The target was a glutathione S-transferase from Helotiales.

Target sequence: MAGIAGLLVDPNYGFVILAASSSLVLNVVHTMNTGKYRKEAEVAYPACYAPSSRTDIEAVRFNSAQRAHANFTEHLTPFITALLVSGLKFPVASASMGAVWSVSRFFYMRGYSQALKAEGKGRYAGGLGIGHTLVELILIGTTAYTGLGLALGW

Starting binder sequence: GYEKDEEEKKYDKIEKIFDPGSGPPPMVPKYNEIRKNPEVQRLVRELEAVDDEHYLAAFKDGLSWDEMLEKQFSDPRWQEIKAKLKKFR

In silico complex, binder last:
Amino acid sequence: MAGIAGLLVDPNYGFVILAASSSLVLNVVHTMNTGKYRKEAEVAYPACYAPSSRTDIEAVRFNSAQRAHANFTEHLTPFITALLVSGLKFPVASASMGAVWSVSRFFYMRGYSQALKAEGKGRYAGGLGIGHTLVELILIGTTAYTGLGLALGW
Amino acid sequence: GYEKDEEEKKYDKIEKIFDPGSGPPPMVPKYNEIRKNPEVQRLVRELEAVDDEHYLAAFKDGLSWDEMLEKQFSDPRWQEIKAKLKKFR
């Protein structure tokens, strides 16, 4: 449909939109992940975390899953903003980095929920959980570059 | 004394700059002693392996989330592992 493509700067921006969509789906995945561990830990709503007096592994896993989801939402806004802006200038590269971000965030969530390492450090297990930080750094730069280009007429 | 390994030092630096609020969940340090127990580690790995089997089966069979959780929580292997973990409070 030419109308949809005509609303975009570059037809390849469709890949940026798909990358953004996948990250939004990943937010639902985080909700489901936390919900599973909440049921395992028998922590009733509206409690955000298990009581601090609990030391059983189920409570730790739920608190870890909840913290992973909170961390995800803390980073989602800056990521989505940078993805959509950088994608105006660099649609394929930005979408590719967005895919890397989502894969890294998935493994970050999984590692955080493992409860096998102290203080949630399982979120970095295997090194896969750091890729999202690198993508965010790059997208900050490409977003700033895109903004400068528009402001200065490049 | 115990020293942080290079991986922990790297992640500490990154967290200070880009994710200062990403620290551990709000749990007391006591749970760290339980988590270091080799039997707890083994049981948790087994539990996660059973979880992974259910995630894969649900994807292949088109199960809803609730259907998958019902099967997972009813799995005798899952139940046995959870019962064993209870003794580690």
């Amino acid at each position: 449909m030419a109308g949809i493509a005509g609303l975009l700067v570059d037809p390849n921006y469709g890949f940026v939109i798909l990358a953004a969509s996948s990250s939004l789906v990943l937010n639902v995945v985080h909700t489901m992940n936390t919900g599973k561990y909440r049921k395992e830990a028998e922590v009733a709503y509206p409690a955000c975390y298990a009581p601090s007096s609990r030391t059983d592994i189920e409570a730790v896993r739920f608190n870890s899953a909840q913290r992973a989801h909170a961390n995800f939402t803390e980073h989602l806004t800056p990521f989505i903003t940078a993805l959509l802006v950088s994608g105006l200038k660099f649609p394929v590269a930005s979408a590719s980095m967005g895919a890397v971000w989502s894969v890294s965030r998935f493994f970050y969530m999984r590692g955080y929920s493992q409860a096998l390492k102290a203080e949630g450090k399982g979120r970095y297990a295997g090194g896969l959980g750091i890729g999202h930080t690198l993508v965010e750094l790059i997208l900050i730069g490409t977003t700033a570059y895109t903004g400068l280009g528009l402001a200065l007429g490049w | 004394g115990y020293e942080k390994d290079e991986e922990e030092k790297k992640y500490d630096k990154i967290e200070k700059i880009f994710d200062p609020g990403s620290g551990p969940p709000p749990m007391v340090p006591k749970y760290n002693e339980i988590r270091k127990n080799p039997e707890v580690q083994r049981l948790v790995r087994e539990l996660e392996a059973v979880d992974d089997e259910h995630y894969l089966a649900a994807f292949k069979d088109g199960l809803s989330w609730d259907e998958m959780l019902e099967k997972q929580f009813s799995d005798p292997r899952w139940q046995e592992i959870k019962a064993k973990l209870k003794k580690f409070r």

Everything said here about structure and binding came from computational prediction, not from measurement.

The first design carried G21E and R35Y. Binder loop residue G21 had a backbone hydrogen bond to target R67, and R35 in helix 2 lay against target L116 and A118. Once both mutations were made, the predicted interaction strengthened, and this design became the incumbent. E21 kept the backbone bond, while Y35 touched target I57, V60, K117 and A118. The ring may have covered that patch better, though neither mutation was tested alone.

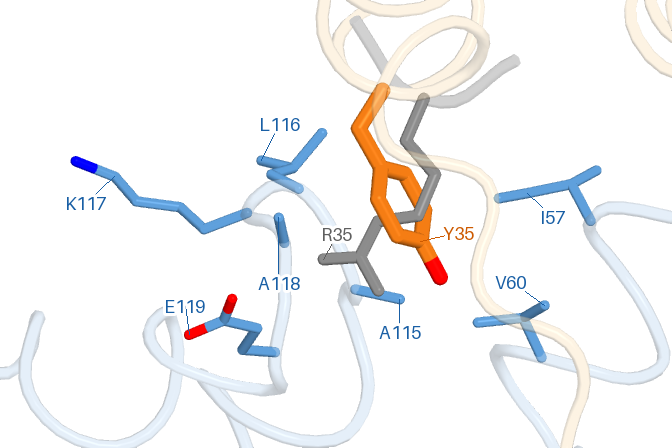
R35Y near target I57, V60 and A115 to E119, with the old side chain gray, the new one orange and target residues blue. In every panel, a dashed line is a polar contact in that particular model; a bond that most other predictions lack is treated as absent in the text.

Next came E15D and D19Q. E15 in helix 1 bonded to target Y108, Y124 and R123, and loop residue D19 hydrogen-bonded to target N71 and H75. The target was predicted to be held more weakly, so the incumbent stayed. D15 lost Y108 but gained K121, and Q19 switched to Y108 and T133, abandoning potentially useful bonds.

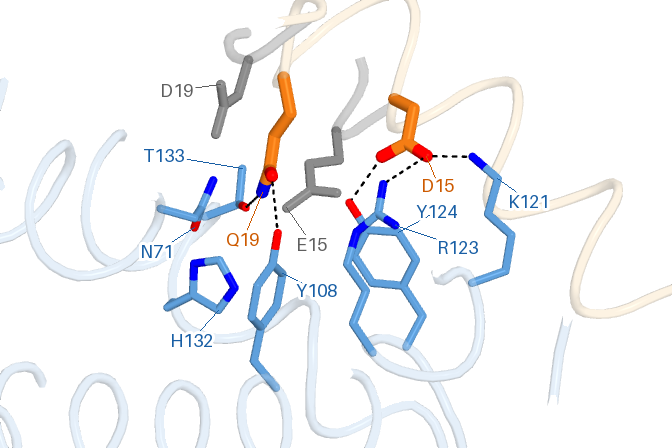
E15D and D19Q among target N71, Y108, K121, R123, Y124, H132 and T133.

E15D was then paired with K82T, in helix 5, where the lysine formed salt bridges with target E40 and E58. When these went into the binder, predicted affinity held, and neither was kept. D15 retained R123 and Y124, while T82 only grazed E58. The lysine's bridges seemed dispensable, and suspicion for the previous loss shifted toward D19Q.

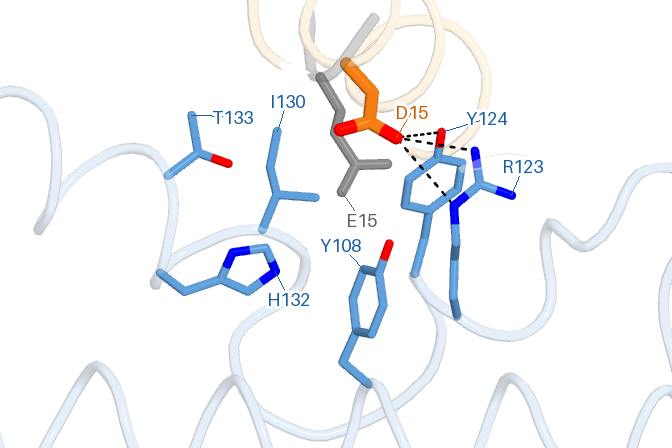
E15D near target Y108, R123, Y124, I130, H132 and T133.

Y31H and W65V followed. Y31 in helix 2 rested on target T55 and V60, and W65 in helix 4 on target M32 and K36. Once they were made, the modelled interaction was badly undermined, and both were dropped. H31 scarcely reached T55, and V65 touched only M32. Lost aromatic surface at either site could have been responsible.

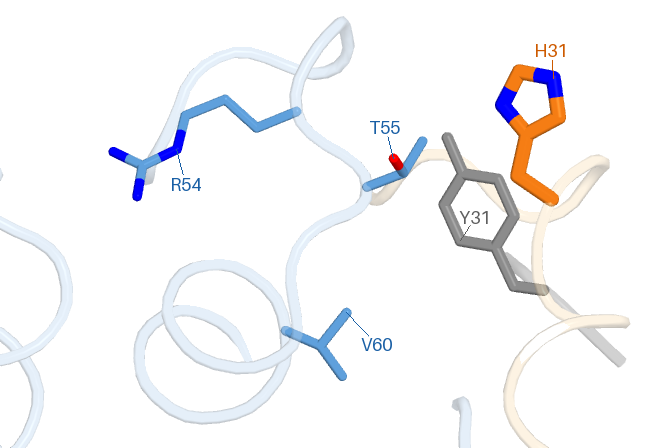
Y31H beside target R54, T55 and V60.

The next design introduced E21N and Y35F. E21 bonded to target R67 through its backbone, and Y35 contacted target I57, V60, K117 and A118. The target was predicted to be held about equally tightly, and the incumbent stood. N21 kept the bond, and F35 lay along target A115 to A118. Neither the charge at 21 nor the hydroxyl at 35 appeared essential.

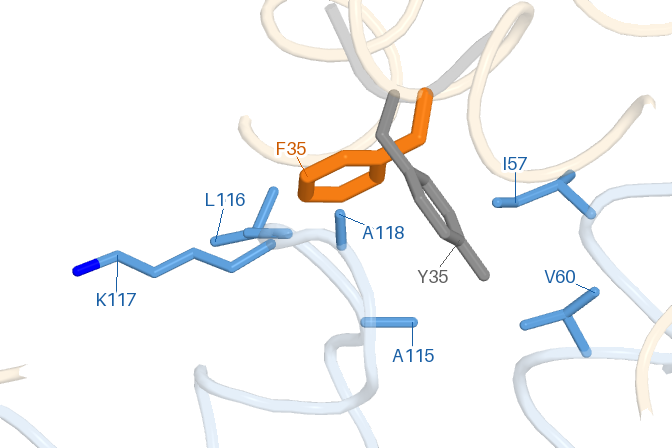
Y35F with target I57, V60 and A115 to A118.

E8D and L69V shortened side chains in helices 1 and 4. E8 had formed a salt bridge with target K117 and touched Y124, while L69 met target K36 and K39. With these in the binder, predicted affinity rose, giving a new incumbent. D8 kept the bridge and touched K121, and V69 retained only K36. Binder Y11 shifted onto target G126 and G127, but the contacts did not clearly explain the gain.

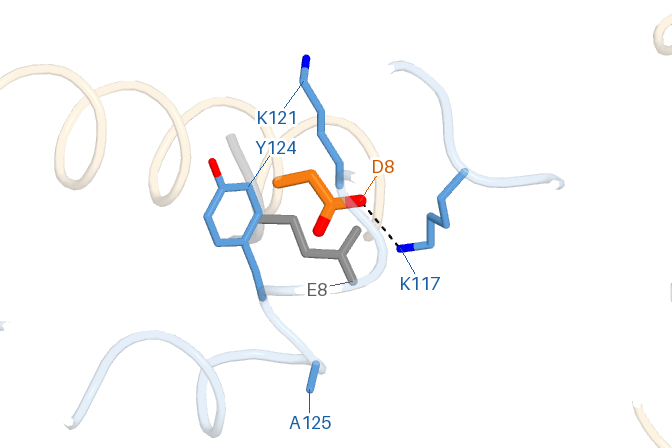
E8D near target K117, K121, Y124 and A125.

E21S was combined with V44E. E21 still made its backbone bond to target R67, and V44 in helix 3 sat against target I57 and L116. Once these were made, the predicted interaction was severely undermined, and the design was discarded. No reliable pose emerged, leaving no contacts to read. Since position 21 had accepted varied residues, a charge forced against hydrophobic side chains at 44 was the likelier cause.

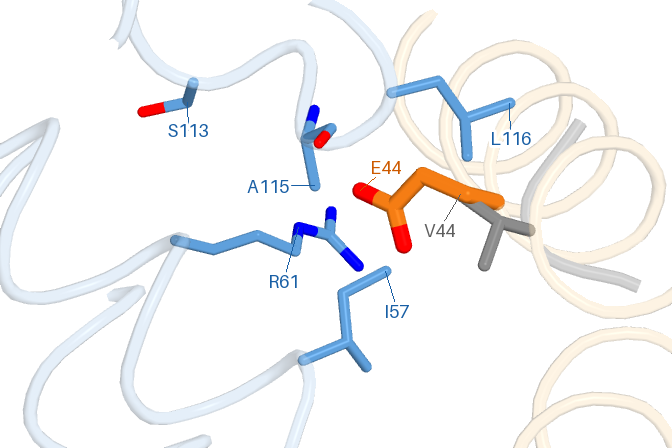
V44E laid onto the earlier design's pose, with target I57, R61, S113, A115 and L116.

Then came F18E and V69A. F18 in helix 1 leaned on target L137, and V69 on target K36. The target was predicted to be held far more weakly, and neither mutation was retained. A69 still touched K36, but E18 left L137 and hydrogen-bonded to Y108 and Y124. Those bonds probably could not replace a hydrophobic contact.

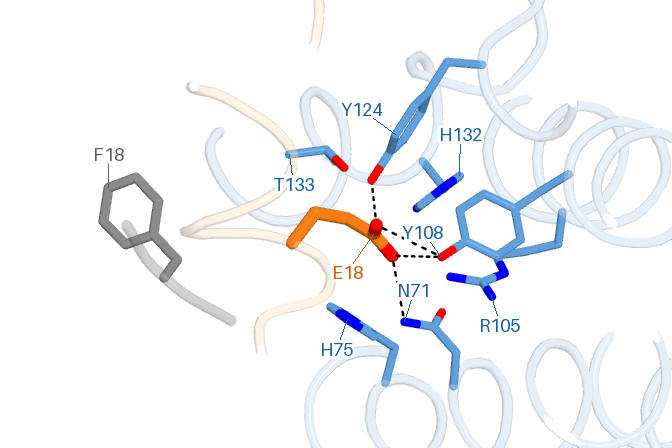
F18E, with the old binder laid onto the new pose, among target N71, H75, R105, Y108, Y124, H132 and T133.

S22P and M27Q both altered the loop after helix 1. S22 hydrogen-bonded to target R123 and, through its backbone, Y112, while M27 touched target V60. With these in the binder, predicted affinity fell sharply, and the incumbent remained. P22 made backbone bonds to R67 and Y112 but none to R123, and Q27 moved to E119. Proline, rigid and lacking a hydroxyl, may have strained the loop.

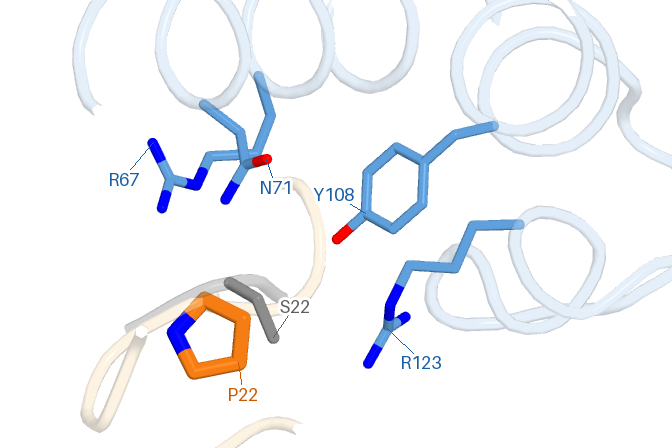
S22P near target R67, N71, Y108 and R123.

Another design carried F18M and V28L. F18 contacted target L137, while loop residue V28 only brushed target S52 to T55. Once they were made, the modelled interaction weakened, and both were set aside. M18 touched T133 and L137, and L28 reached R54. The added contacts did not explain the loss, though flexible methionine may have fitted less well than a ring.

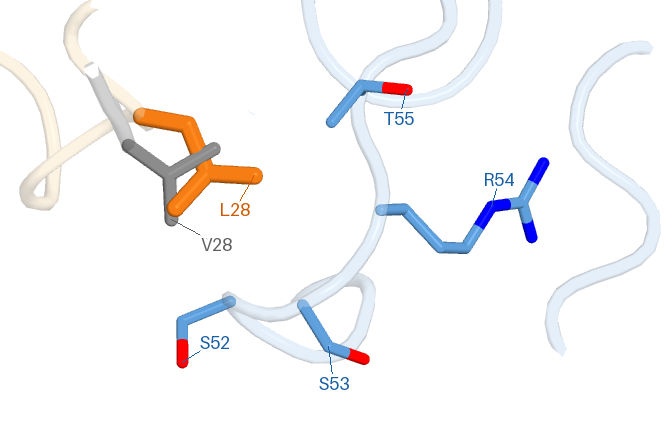
V28L beside target S52, S53, R54 and T55.

Y11N and R45M came next. Y11 in helix 1 spread across target Y124, G126, G127 and I130, and R45 in helix 3 touched target L116. The target was predicted to be held much more weakly, so the incumbent was kept. N11 retained only Y124, and M45 hardly met L116. Glycines leave room for a flat ring, which asparagine probably could not fill.

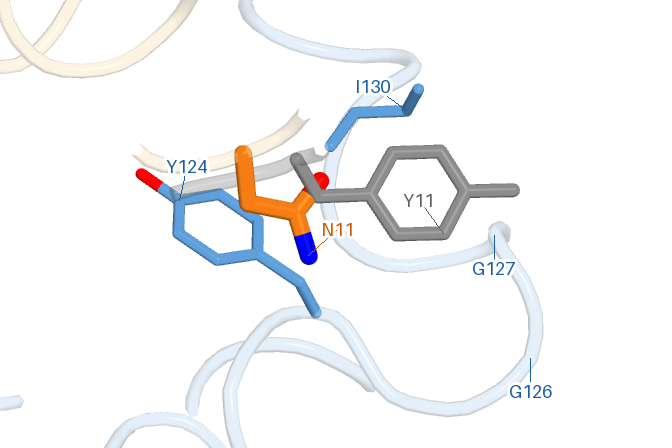
Y11N with target Y124, G126, G127 and I130.

G23E was tried with V44I. Loop residue G23 had a backbone bond to target R67, and V44 contacted target I57 and L116. When these went in, predicted affinity fell, and neither was carried forward. Both new residues kept those partners, although binder S22 lost its bond to target R123. The loop may have needed glycine's flexibility, or isoleucine may have crowded its site.

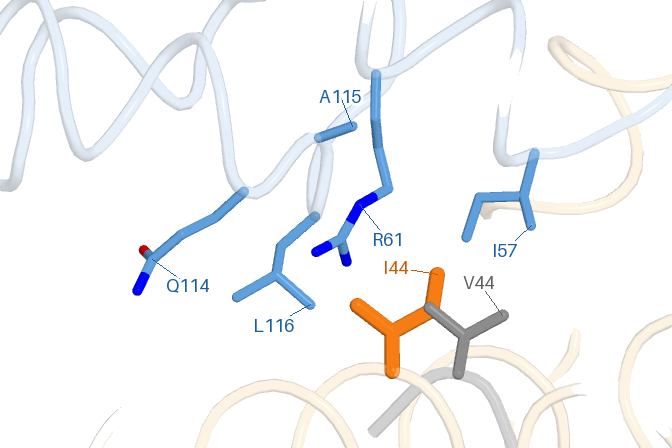
V44I near target I57, R61, Q114, A115 and L116.

M27Q was next paired with V28H. M27 lay against target V60, and V28 skimmed the target's S52 to T55 loop. Once both were made, the predicted interaction strengthened, and this design became the incumbent. Q27 made little contact, but H28 formed a backbone-to-backbone hydrogen bond with S52 and rested against S53 and T55. Histidine plausibly suited this polar loop better than valine or leucine. The result also pointed to S22P as the cause of the earlier loss with M27Q.

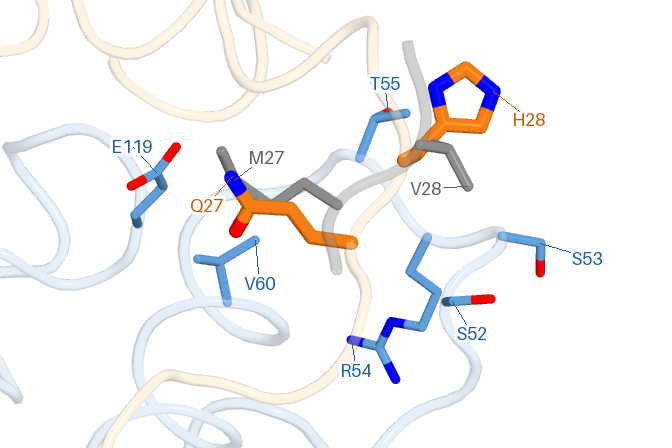
V28H and M27Q with target S52 to T55, V60 and E119.

Y11D and Q27M followed. Y11 covered target Y124, G126, G127 and I130, while Q27 lightly touched target S52 and V60. The target was predicted to be held far more weakly, and the incumbent stayed. M27 regained V60, and D11 kept Y124 and I130 but left the glycines. As earlier incumbents had carried M27, losing the ring at 11 again seemed the main cause.

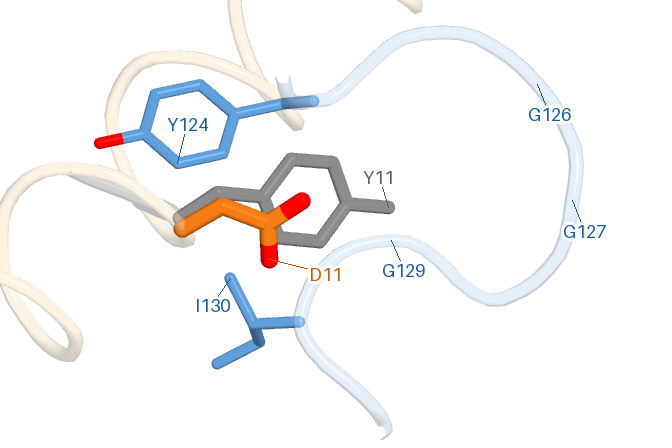
Y11D near target Y124, G126, G127, G129 and I130.

Y35R was combined with R89Q. Y35 lay along target L116 to A118, and the binder's terminal R89 formed salt bridges with target D56 and E58. With these in the binder, predicted affinity held, and the incumbent was unchanged. R35 touched L116 and A118 and bonded to the L116 backbone, while Q89 hydrogen-bonded to target T55 and I57. Position 35 apparently did not require a ring, which left the source of the first design's gain uncertain.

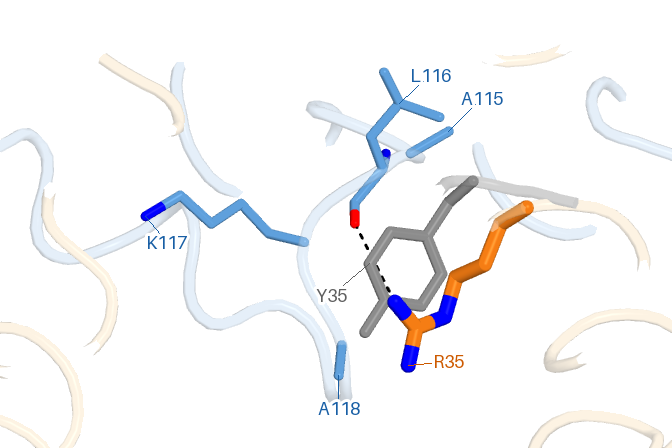
Y35R beside target A115, L116, K117 and A118.

The best design carried E8D, G21E, M27Q, V28H, R35Y and L69V. It had a confidently modelled interface and was predicted to bind far better than the starting binder.

Final binder sequence: GYEKDEEDKKYDKIEKIFDPESGPPPQHPKYNEIYKNPEVQRLVRELEAVDDEHYLAAFKDGLSWDEMVEKQFSDPRWQEIKAKLKKFR

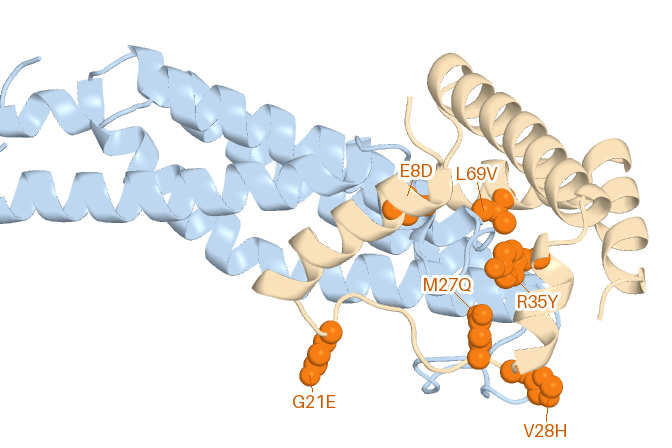
The final complex, with the target pale blue, the binder pale orange and side chains that differ from the start as orange spheres.

Although mutations always came in pairs, the predictions favored keeping the binder's aromatic residues: Y11 over target Y124 to I130, F18 against target L137, Y31 by target I57 and V60, and W65 along target M32 to K39. They also favored a small hydrophobic residue at 44, facing target L116, and an acid at 15, facing target R123. In the binder's loop, they favored D19 by target N71 and H75, S22 and G23 by target Y112 and R67, and H28 against target S52 to T55.

Binder positions 21, 35, 82 and 89 appeared more tolerant. The predictions argued against small or polar replacements for the rings at 11, 18, 31 and 65, a charge at 44, and proline at 22.